# Nanobody variants against a DUF192 domain-containing protein

The target is a DUF192 domain-containing protein from Micrococcales.

Target sequence: MAELSGFPGGMPVIRIRVGAGTDRTVDVPFAGTALRRLRGLLLGGDQLLLHPCTSVHGLGMRRALEVAYIGRDGTVLDVAPLRPWTMHLPRKGAAAVWETLPGELTALGVRPGTVLGFETP

Starting nanobody, numbered sequentially along the chain: QVQLQESGGGLVQAGGSLRLSCAASGTTYRINRMGWYRQAPGKEREFVATIFRNGDPNYADSVKGRFTISRDNAKNTVYLQMNSLKPEDTAVYYCAVRLLTGNYRSYWGQGTQVTVSS

This is the structural model for those sequences.
């Protein structure tokens, strides 16, 4: 399982494996550059993996999102809603944030304690 | 451009059953995940069920044990068997798909109405 730090910042997409030994994979756009992280989902799209990232904000958002905070080892530290025009406090130990539509993390079975893997697609 | 054709909605009495279908076309990419979401009047859209290409399903707690999701990869079609229906299941049901590669947005159907009467 590769760490996110091992991927080039300009890589457009990362494959996330949900849970050890599962076949649950999702290809997710990757925001590994400062510009892509600043833009977030403001120009569209349903999900984004931000790295490095410890907190997110909903400034300029038109819809609620669901976010997973991910530690360096790929463990999900927290799952929380992100509402428009709100901000999250930084999560201790977070190295990345996975943003998606409400209900999508539940659909994938992602919760605090879930171990994620990262691969090239 | 992925196009989704939903069918199978309708009016049914509580305790009854319906089977929803959704066929996806317009792509040469494999479909990684197919699923169903629903939206009742005045409520936010909520997750119902999803199924990965390998047949691995996941369900919302509110439908677990009553609903069964399945897919036919050759036809790019997902099915939702809804049993023991309750008035609370009344909603517009939306099919959603995600491709394995290519565009990583969810593609949504237009929805099919399911109405469960008392």
């Amino acid at each position: 399982m590769a760490e996110l730090s091992g991927f080039p910042g300009g890589m457009p997409v990362i494959r996330i494996r949900v849970g050890a030994g599962t076949d649950r994979t999702v290809d997710v756009p990757f925001a590994g550059t400062a510009l892509r992280r600043l833009r977030g989902l403001l120009l569209g799209g349903d999900q984004l993996l931000l790295h490095p990232c410890t907190s997110v904000h909903g400034l300029g958002m038109r819809r609620a999102l669901e976010v997973a905070y991910i530690g360096r080892d790929g463990t999900v530290l927290d799952v929380a809603p992100l509402r428009p025009w709100t901000m999250h406090l930084p999560r201790k130990g977070a190295a990345a944030v996975w943003e998606t539509l409400p209900g999508e993390l539940t659909a994938l079975g992602v919760r605090p304690g879930t171990v994620l893997g990262f691969e090239t697609p | 451009q992925v196009q989704l054709q939903e069918s199978g909605g309708g009016l049914v009495q509580a305790g009854g059953s319906l089977r929803l279908s959704c066929a996806a076309s317009g792509t040469t990419y494999r479909i990684n995940r197919m699923g169903w979401y629903r939206q009742a009047p005045g409520k936010e859209r909520e997750f119902v069920a999803t199924i990965f290409r390998n047949g691995d399903p996941n369900y919302a707690d509110s439908v677990k044990g009553r609903f069964t999701i399945s897919r036919d990869n050759a036809k790019n079609t997902v099915y939702l068997q809804m049993n023991s229906l309750k008035p609370e299941d009344t909603a517009v049901y939306y099919c959603a798909v995600r491709l394995l590669t290519g565009n990583y947005r969810s593609y949504w159907g237009q929805g099919t109405q399911v109405t469960v009467s008392s």

All structures and outcomes here are computed, and none has been confirmed by experiment.

## The CDR2 and CDR3 loops

The first variant gives the binder tryptophan in place of Thr50, isoleucine in place of Tyr104 and lysine in place of Arg105. The starting design has no reliable pose, so their original contacts are unknown. Predicted binding trails that of the start, which remains the current lead. The variant also lacks a reliable pose, leaving the loss unexplained.

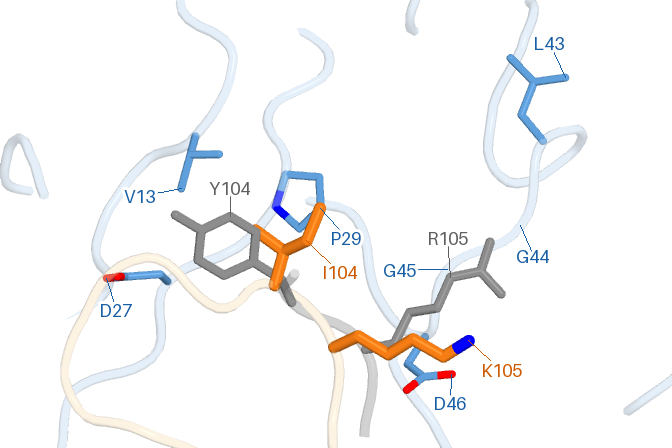
Ile104 and Lys105 with target Val13, Asp27, Pro29 and Leu43 to Asp46, showing old side chains in gray, new ones in orange and target residues in blue. Only one of the repeated predictions is pictured each time, with dashes for its possible hydrogen bonds; the discussion ignores those that don't recur across predictions.

Next comes histidine in place of the binder's Arg53, a CDR2 residue whose contacts are likewise unknown. The predicted result is a gain, and this variant becomes the current lead. The complex can now be placed, but His53 makes no lasting contact with the target, so contacts do not explain the improvement.

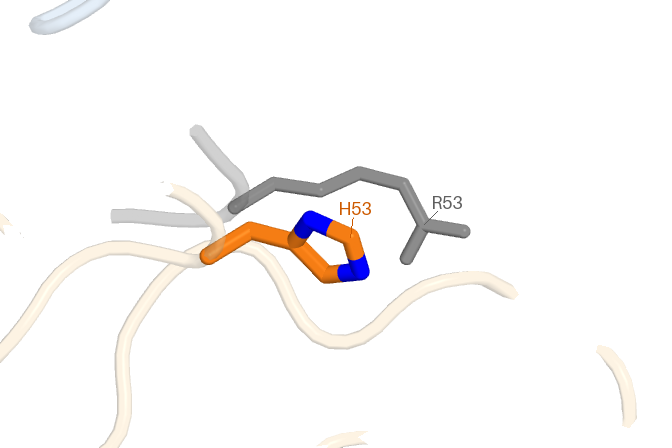
Histidine in place of Arg53, with no target residue near enough to draw.

Arginine in place of Pro57, leucine in place of Asn58 and phenylalanine in place of Tyr104 come together. Pro57 grazes target Arg24, Asn58 hydrogen-bonds to the backbone of target Thr106 and Ala107, and Tyr104 rests on target Val13, Asp27 and Pro29. With these mutations, the modelled complex is much weaker and its pose uncertain. Leucine cannot make Asn58's hydrogen bonds, which is one possible cause.

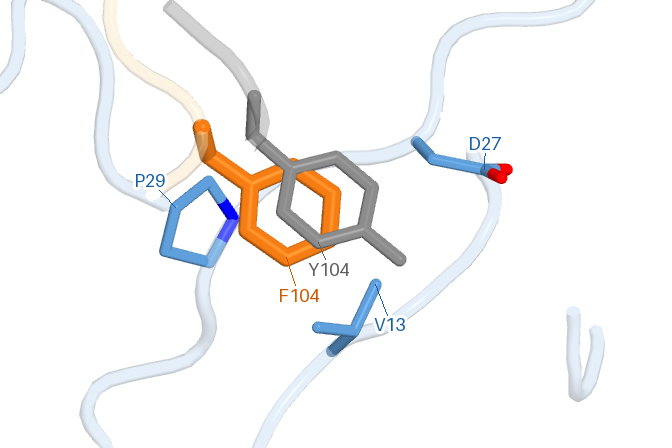
Phenylalanine in place of Tyr104, with target Val13, Asp27 and Pro29.

Leucine in place of Phe52 alters a CDR2 ring that lies against target Arg24 and Leu108. Predicted binding is far worse than that of the current lead. No clear pose emerges. Leucine is hydrophobic too, so the site probably needs the size or flat face of the ring.

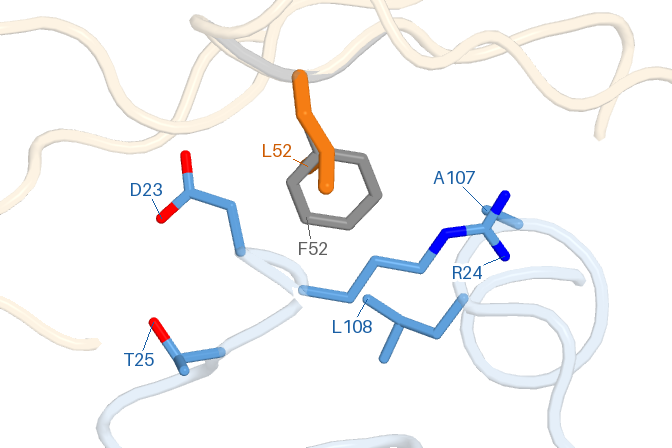
Leucine in place of Phe52, laid onto the earlier pose, with target Asp23 to Thr25, Ala107 and Leu108.

Another variant has tyrosine in place of Phe52, aspartate in place of Tyr104 and isoleucine in place of Arg105. Phe52 and Tyr104 pack as above, while Arg105 lies along target Gly44 and Gly45. The computed verdict is much worse, with no settled pose. Aspartate might be repelled by target Asp27, though its effect cannot be separated from the others.

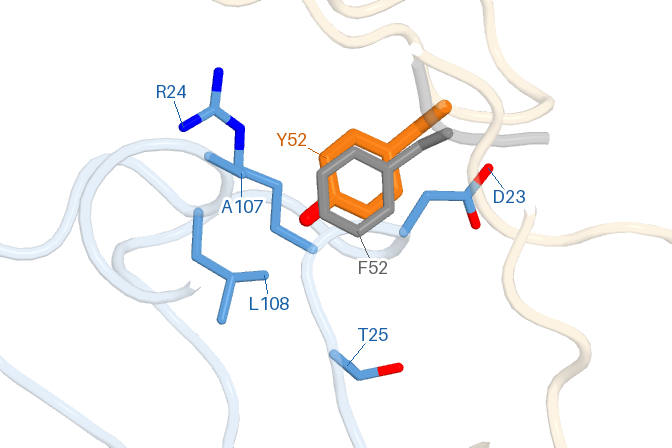
Tyrosine in place of Phe52, with target Asp23 to Thr25, Ala107 and Leu108.

Phenylalanine in place of Thr50, tyrosine in place of Asn54 and arginine in place of Leu100 follow. Thr50 sits against target Ala107, Asn54 brushes target Asp23, and Leu100 lightly touches target Arg15, Thr25 and Asp27. Predicted binding falls far behind that of the current lead, and the pose is unresolved. The rings may crowd the interface, or the new arginine may repel target Arg15.

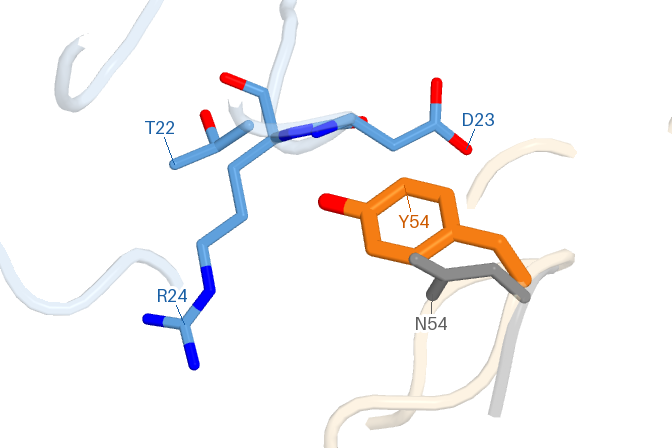
Tyrosine in place of Asn54, laid onto the earlier pose, with target Thr22, Asp23 and Arg24.

The next variant carries glutamine in place of Asp56, isoleucine in place of Leu100 and aspartate in place of Ser106. Asp56 forms a salt bridge with target Arg24, Leu100 makes only light contact, and the backbone of Ser106 hydrogen-bonds to target Asp46. The prediction is a large loss relative to the current lead, without a dependable pose. Removing Arg24's charge partner and putting an acid near target Asp46 could each contribute.

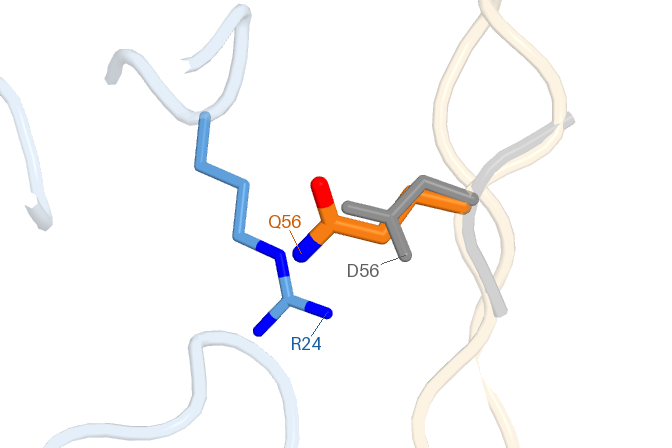
Glutamine in place of Asp56, laid onto the earlier pose, with target Arg24.

## Polar contacts along the target's strands and helix

Glutamine in place of Asn32, aspartate in place of Asn54 and isoleucine in place of Asn58 change a set of binder asparagines. Asn32, in CDR1, hydrogen-bonds to the backbone of target Thr25, Asn54 grazes target Asp23, and Asn58 bonds to the backbone of target Thr106 and Ala107. The modelled complex is weaker and cannot be placed reliably. Disrupted hydrogen bonds or repulsion from target Asp23 may be responsible.

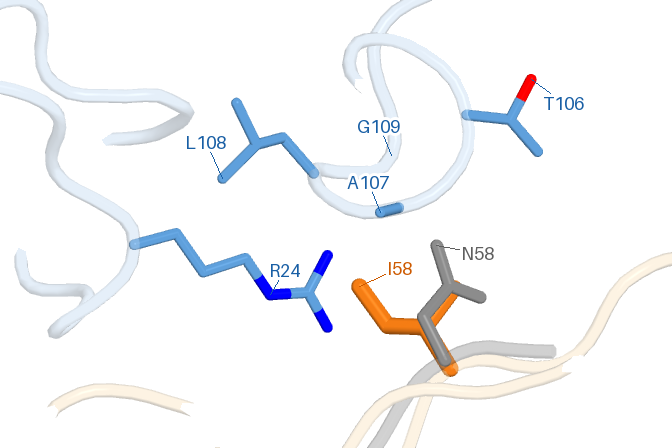
Isoleucine in place of Asn58, with target Arg24 and Thr106 to Gly109.

Lysine in place of Arg105 is now tried alone, at the CDR3 position beside target Gly44 and Gly45. Predicted binding is on par with that of the current lead, which keeps its arginine. Lys105 leans on target Asp46 instead, suggesting that either long, positive side chain serves here.

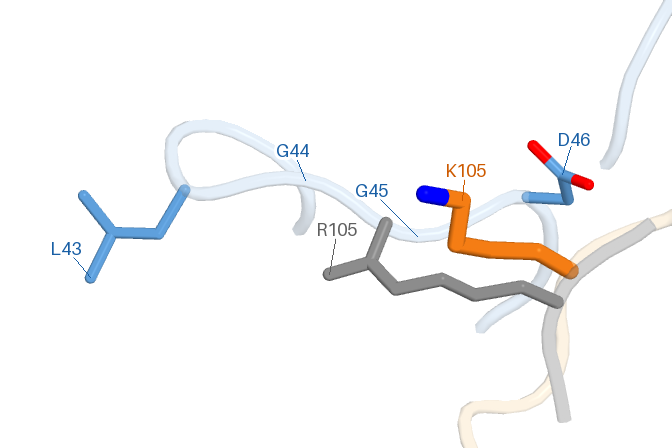
Lysine in place of Arg105, with target Leu43 to Asp46.

Lysine in place of Arg33 is combined with tyrosine in place of Phe52 and isoleucine in place of Ser106. Arg33, in CDR1, forms a salt bridge with target Glu104 and lies against target Leu108. Phe52 covers target Arg24 and Leu108, and Ser106 bonds through its backbone to target Asp46. The computed call is far worse, with no trustworthy pose. Disturbed packing around target Leu108 is a plausible cause, but no mutation is isolated.

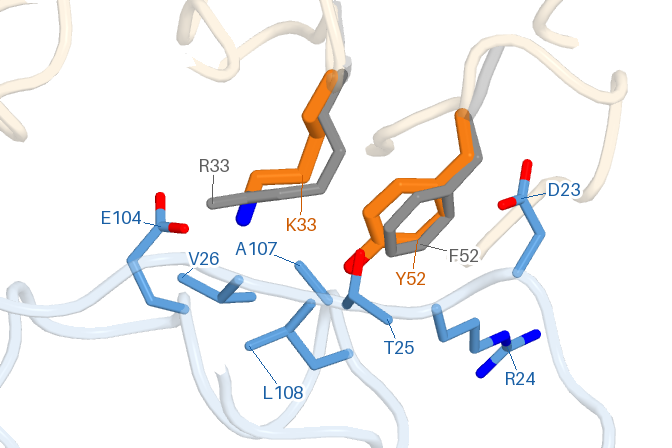
Tyr52 and Lys33, laid onto the earlier pose, with target Asp23 to Val26, Glu104, Ala107 and Leu108.

Aspartate in place of Asn58 changes only the binder's link to the backbone of target Thr106 and Ala107. Predicted binding lags far behind that of the current lead, and the pose becomes uncertain. Aspartate has nearly the same shape but lacks the amide hydrogens, so this helix end probably needs a donor for its carbonyl oxygens.

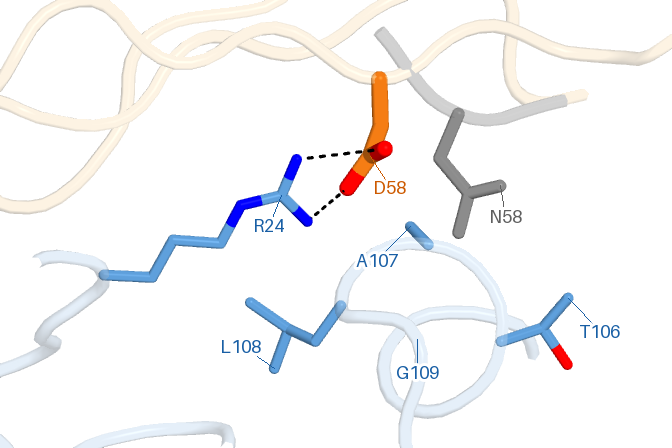
Aspartate in place of Asn58, with target Arg24 and Thr106 to Gly109.

## CDR3 beside the target's Asp27 strand

Proline in place of Gly102 changes a CDR3 residue that has no persistent target contact. The predicted result is a large gain, and the variant becomes the current lead. Pro102 itself only brushes target Asp27. Elsewhere, binder Asn32 trades the backbone of target Thr25 for hydrogen bonds to that residue's side chain and the backbone of target Asp23, while binder Phe52 also reaches Asp23. Binder Tyr37 loses its hydrogen bond to target Glu104, and binder Tyr104 leaves target Val13. Proline restricts backbone motion, so it may hold CDR3 in a shape that suits the target strand.

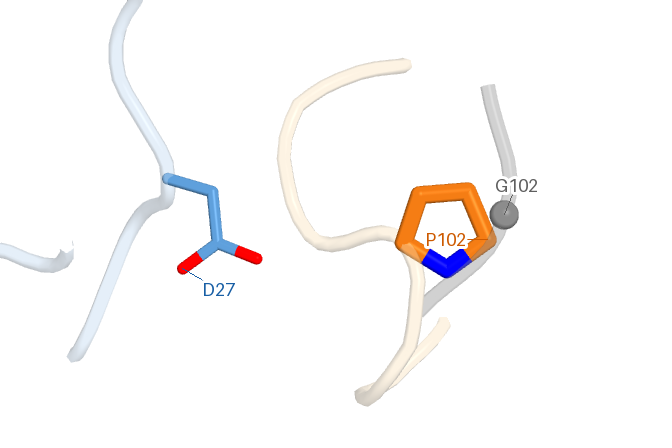
Proline in place of Gly102, with target Asp27 and the old binder laid onto the new pose.

The following variant has leucine in place of Pro102, tyrosine in place of Asn103 and aspartate in place of Tyr104. Pro102 and Tyr104 just touch target Asp27. Asn103 hydrogen-bonds to target Thr25, packs against target Val26 and Asp27, and pairs backbone to backbone with Asp27. With these mutations, the modelled complex is far weaker and has no clear pose. Lost rigidity, disrupted Asn103 bonds and an acid beside target Asp27 are all candidate causes.

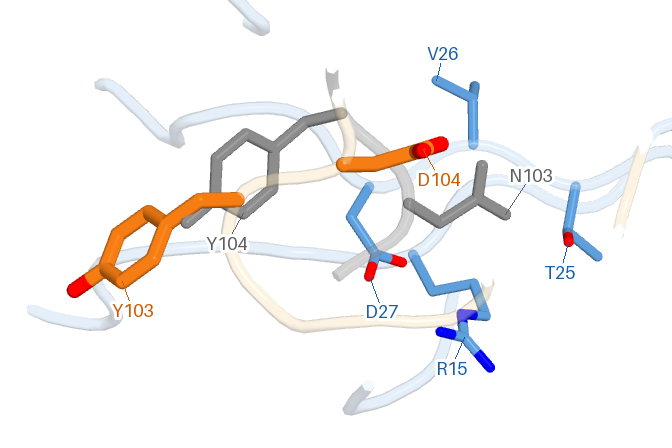
Tyr103 and Asp104, laid onto the earlier pose, with target Arg15 and Thr25 to Asp27.

Glycine in place of Tyr29, serine in place of Leu100 and arginine in place of Tyr104 are introduced together. Tyr29, in CDR1, has no stable target contact, the backbone of Leu100 hydrogen-bonds to target Arg15, and Tyr104 skims target Asp27. Predicted binding is better, and all three mutations pass into the current lead. Gly29 stays out of contact, Ser100 keeps the backbone bond, and Arg104 stretches over target Val13, Asp27 and Pro29. Its reach and positive charge may suit this partly acidic patch, though the gain belongs to the combination.

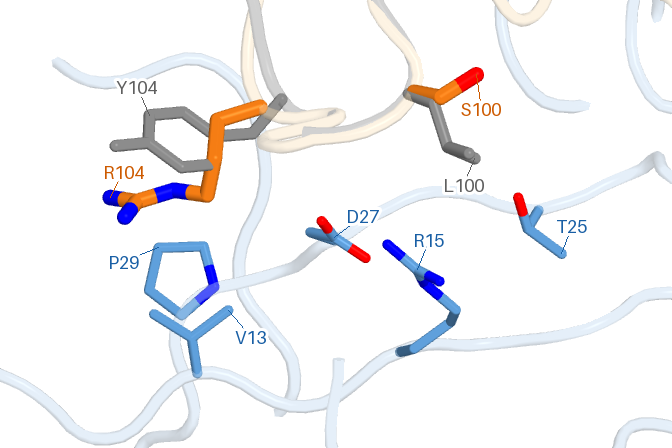
Arg104 and Ser100, with target Val13, Arg15, Thr25, Asp27 and Pro29.

## Charged and polar side chains across the three loops

Lysine in place of Arg33 is tested alone, where the binder pairs with target Glu104 and packs against target Leu108. The computed verdict is much worse, and no reliable pose remains. Since the charge is unchanged, arginine's longer reach and flat guanidinium group probably matter.

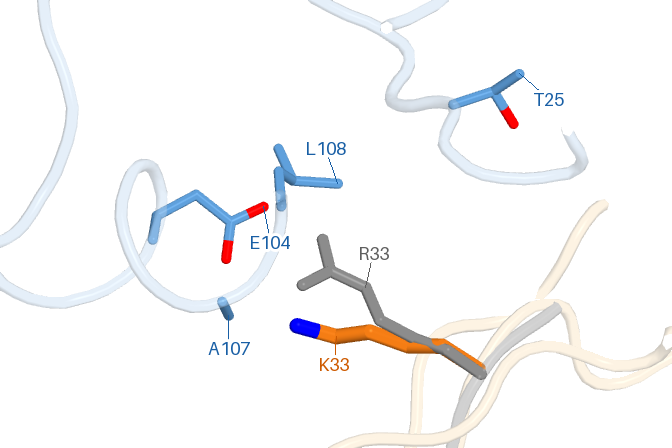
Lysine in place of Arg33, laid onto the earlier pose, with target Thr25, Glu104, Ala107 and Leu108.

Tyrosine in place of Arg33 puts a neutral ring at that same contact with target Glu104 and Leu108. Predicted binding falls well short of the current lead's. Tyr33 packs against target Val26 and Leu108 and hydrogen-bonds to target Gln47 and Glu104, but the salt bridge is gone. Binder Asn32, Phe52 and Asn54 lose contacts with target Asp23, and binder Arg30 approaches the like-charged target Arg15. Taken with the lysine result, this suggests a need for both arginine's charge and its shape.

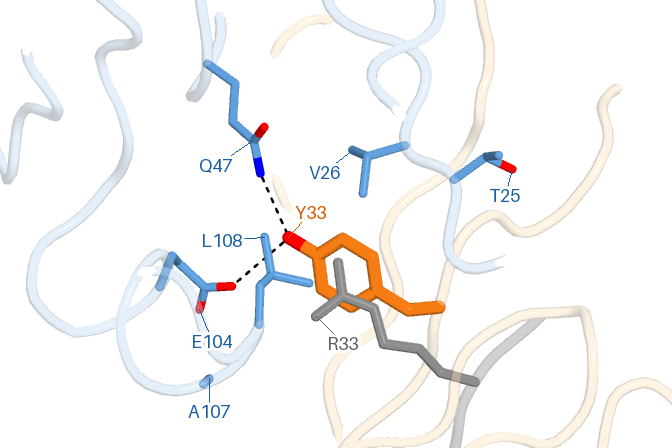
Tyrosine in place of Arg33, with target Thr25, Val26, Gln47, Glu104, Ala107 and Leu108.

Asparagine in place of Arg104 shortens the binder side chain covering target Val13, Asp27 and Pro29. The prediction is a large loss relative to the current lead. Asn104 only grazes target Val26, Asp27 and Gln47. Binder Tyr37 and Arg98 gain bonds to target Glu104, but binder Phe52 and Asn54 let go of target Asp23, and binder Ser100 of target Arg15. Asparagine is probably too short to span the patch, and it offers no charge to complement Asp27.

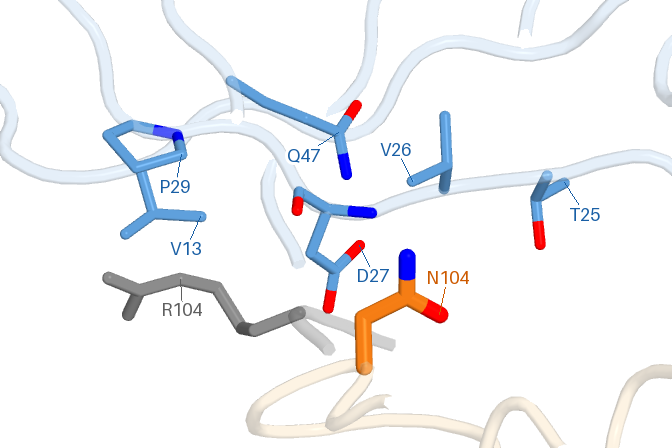
Asparagine in place of Arg104, with target Val13, Thr25 to Asp27, Pro29 and Gln47.

Tyrosine in place of Arg30 alters a CDR1 residue that forms a salt bridge with target Asp23. With this mutation, the modelled complex is much weaker and its pose undetermined. A neutral ring cannot replace the charge pair, which likely helps anchor this target loop.

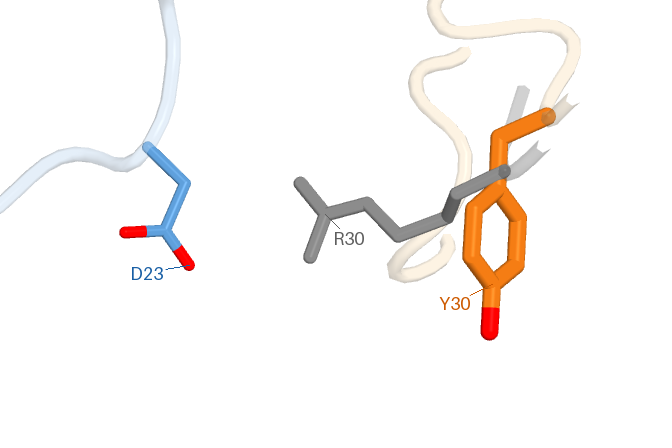
Tyrosine in place of Arg30, with target Asp23.

Tyrosine in place of Arg33, tyrosine in place of Asn58 and leucine in place of Ser100 span all three loops. Arg33 holds target Glu104 and Leu108, Asn58 touches target Arg24 and bonds to the backbone of target Thr106 and Ala107, and Ser100's backbone bonds to target Arg15. Predicted binding is far worse than that of the current lead, and the pose shifts. Tyr33 makes the same contacts as before, and Leu100 rests on target Asp27. Tyr58 lies across target Arg24 and Ala107 to Gly109 and hydrogen-bonds to target Arg111. These contacts apparently cannot make up for the original polar ones, although Tyr33 alone already brings a large predicted loss.

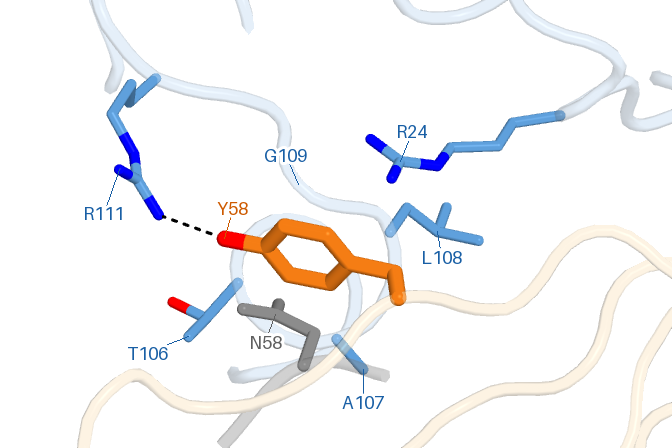
Tyrosine in place of Asn58, with target Arg24, Thr106 to Gly109 and Arg111.

## The whole interface

The best design adds Gly29, His53, Ser100, Pro102 and Arg104 to the starting nanobody. It is predicted to bind far better than the start, with a well-defined interface.

Final sequence: QVQLQESGGGLVQAGGSLRLSCAASGTTGRINRMGWYRQAPGKEREFVATIFHNGDPNYADSVKGRFTISRDNAKNTVYLQMNSLKPEDTAVYYCAVRLSTPNRRSYWGQGTQVTVSS

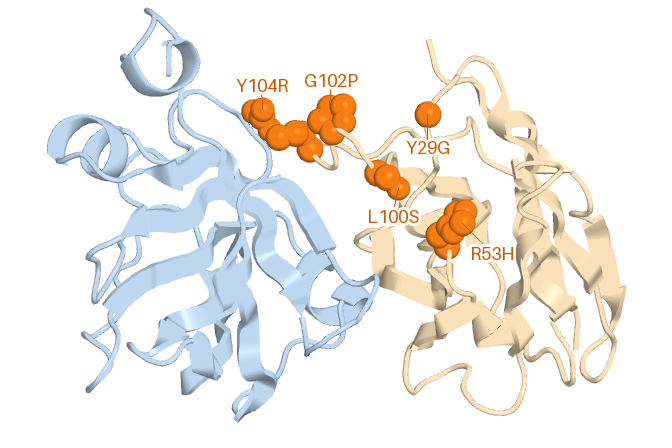
The final complex, with the target pale blue, the binder pale orange and side chains that differ from the start as orange spheres.

Around the target's Asp23 and Arg24 loop, the predictions favor complementary charges: binder Arg30 for Asp23 and binder Asp56 for Arg24. Binder Asn32, Asn54 and Pro57 add hydrogen bonds involving backbone atoms, and the ring of binder Phe52 packs between this loop and target Leu108.

At the target's helix, they favor arginine at binder position 33 for Glu104 and Leu108, and asparagine at binder position 58 for the backbone of Thr106 and Ala107. Framework Phe47 of the binder packs against those last two residues.

Along the target's strands, they favor a rigid proline at binder position 102, binder Asn103 bonding to Thr25 and Asp27, and a long, positive arginine at binder position 104 over Val13, Asp27 and Pro29. Binder position 100 reaches target Arg15 through its backbone with either leucine or serine, and binder position 105 accepts arginine or lysine.

The predictions argue against removing the arginines at binder positions 30, 33 and 104, and against swaps that merely look conservative: lysine in place of Arg33, leucine in place of Phe52 and aspartate in place of Asn58.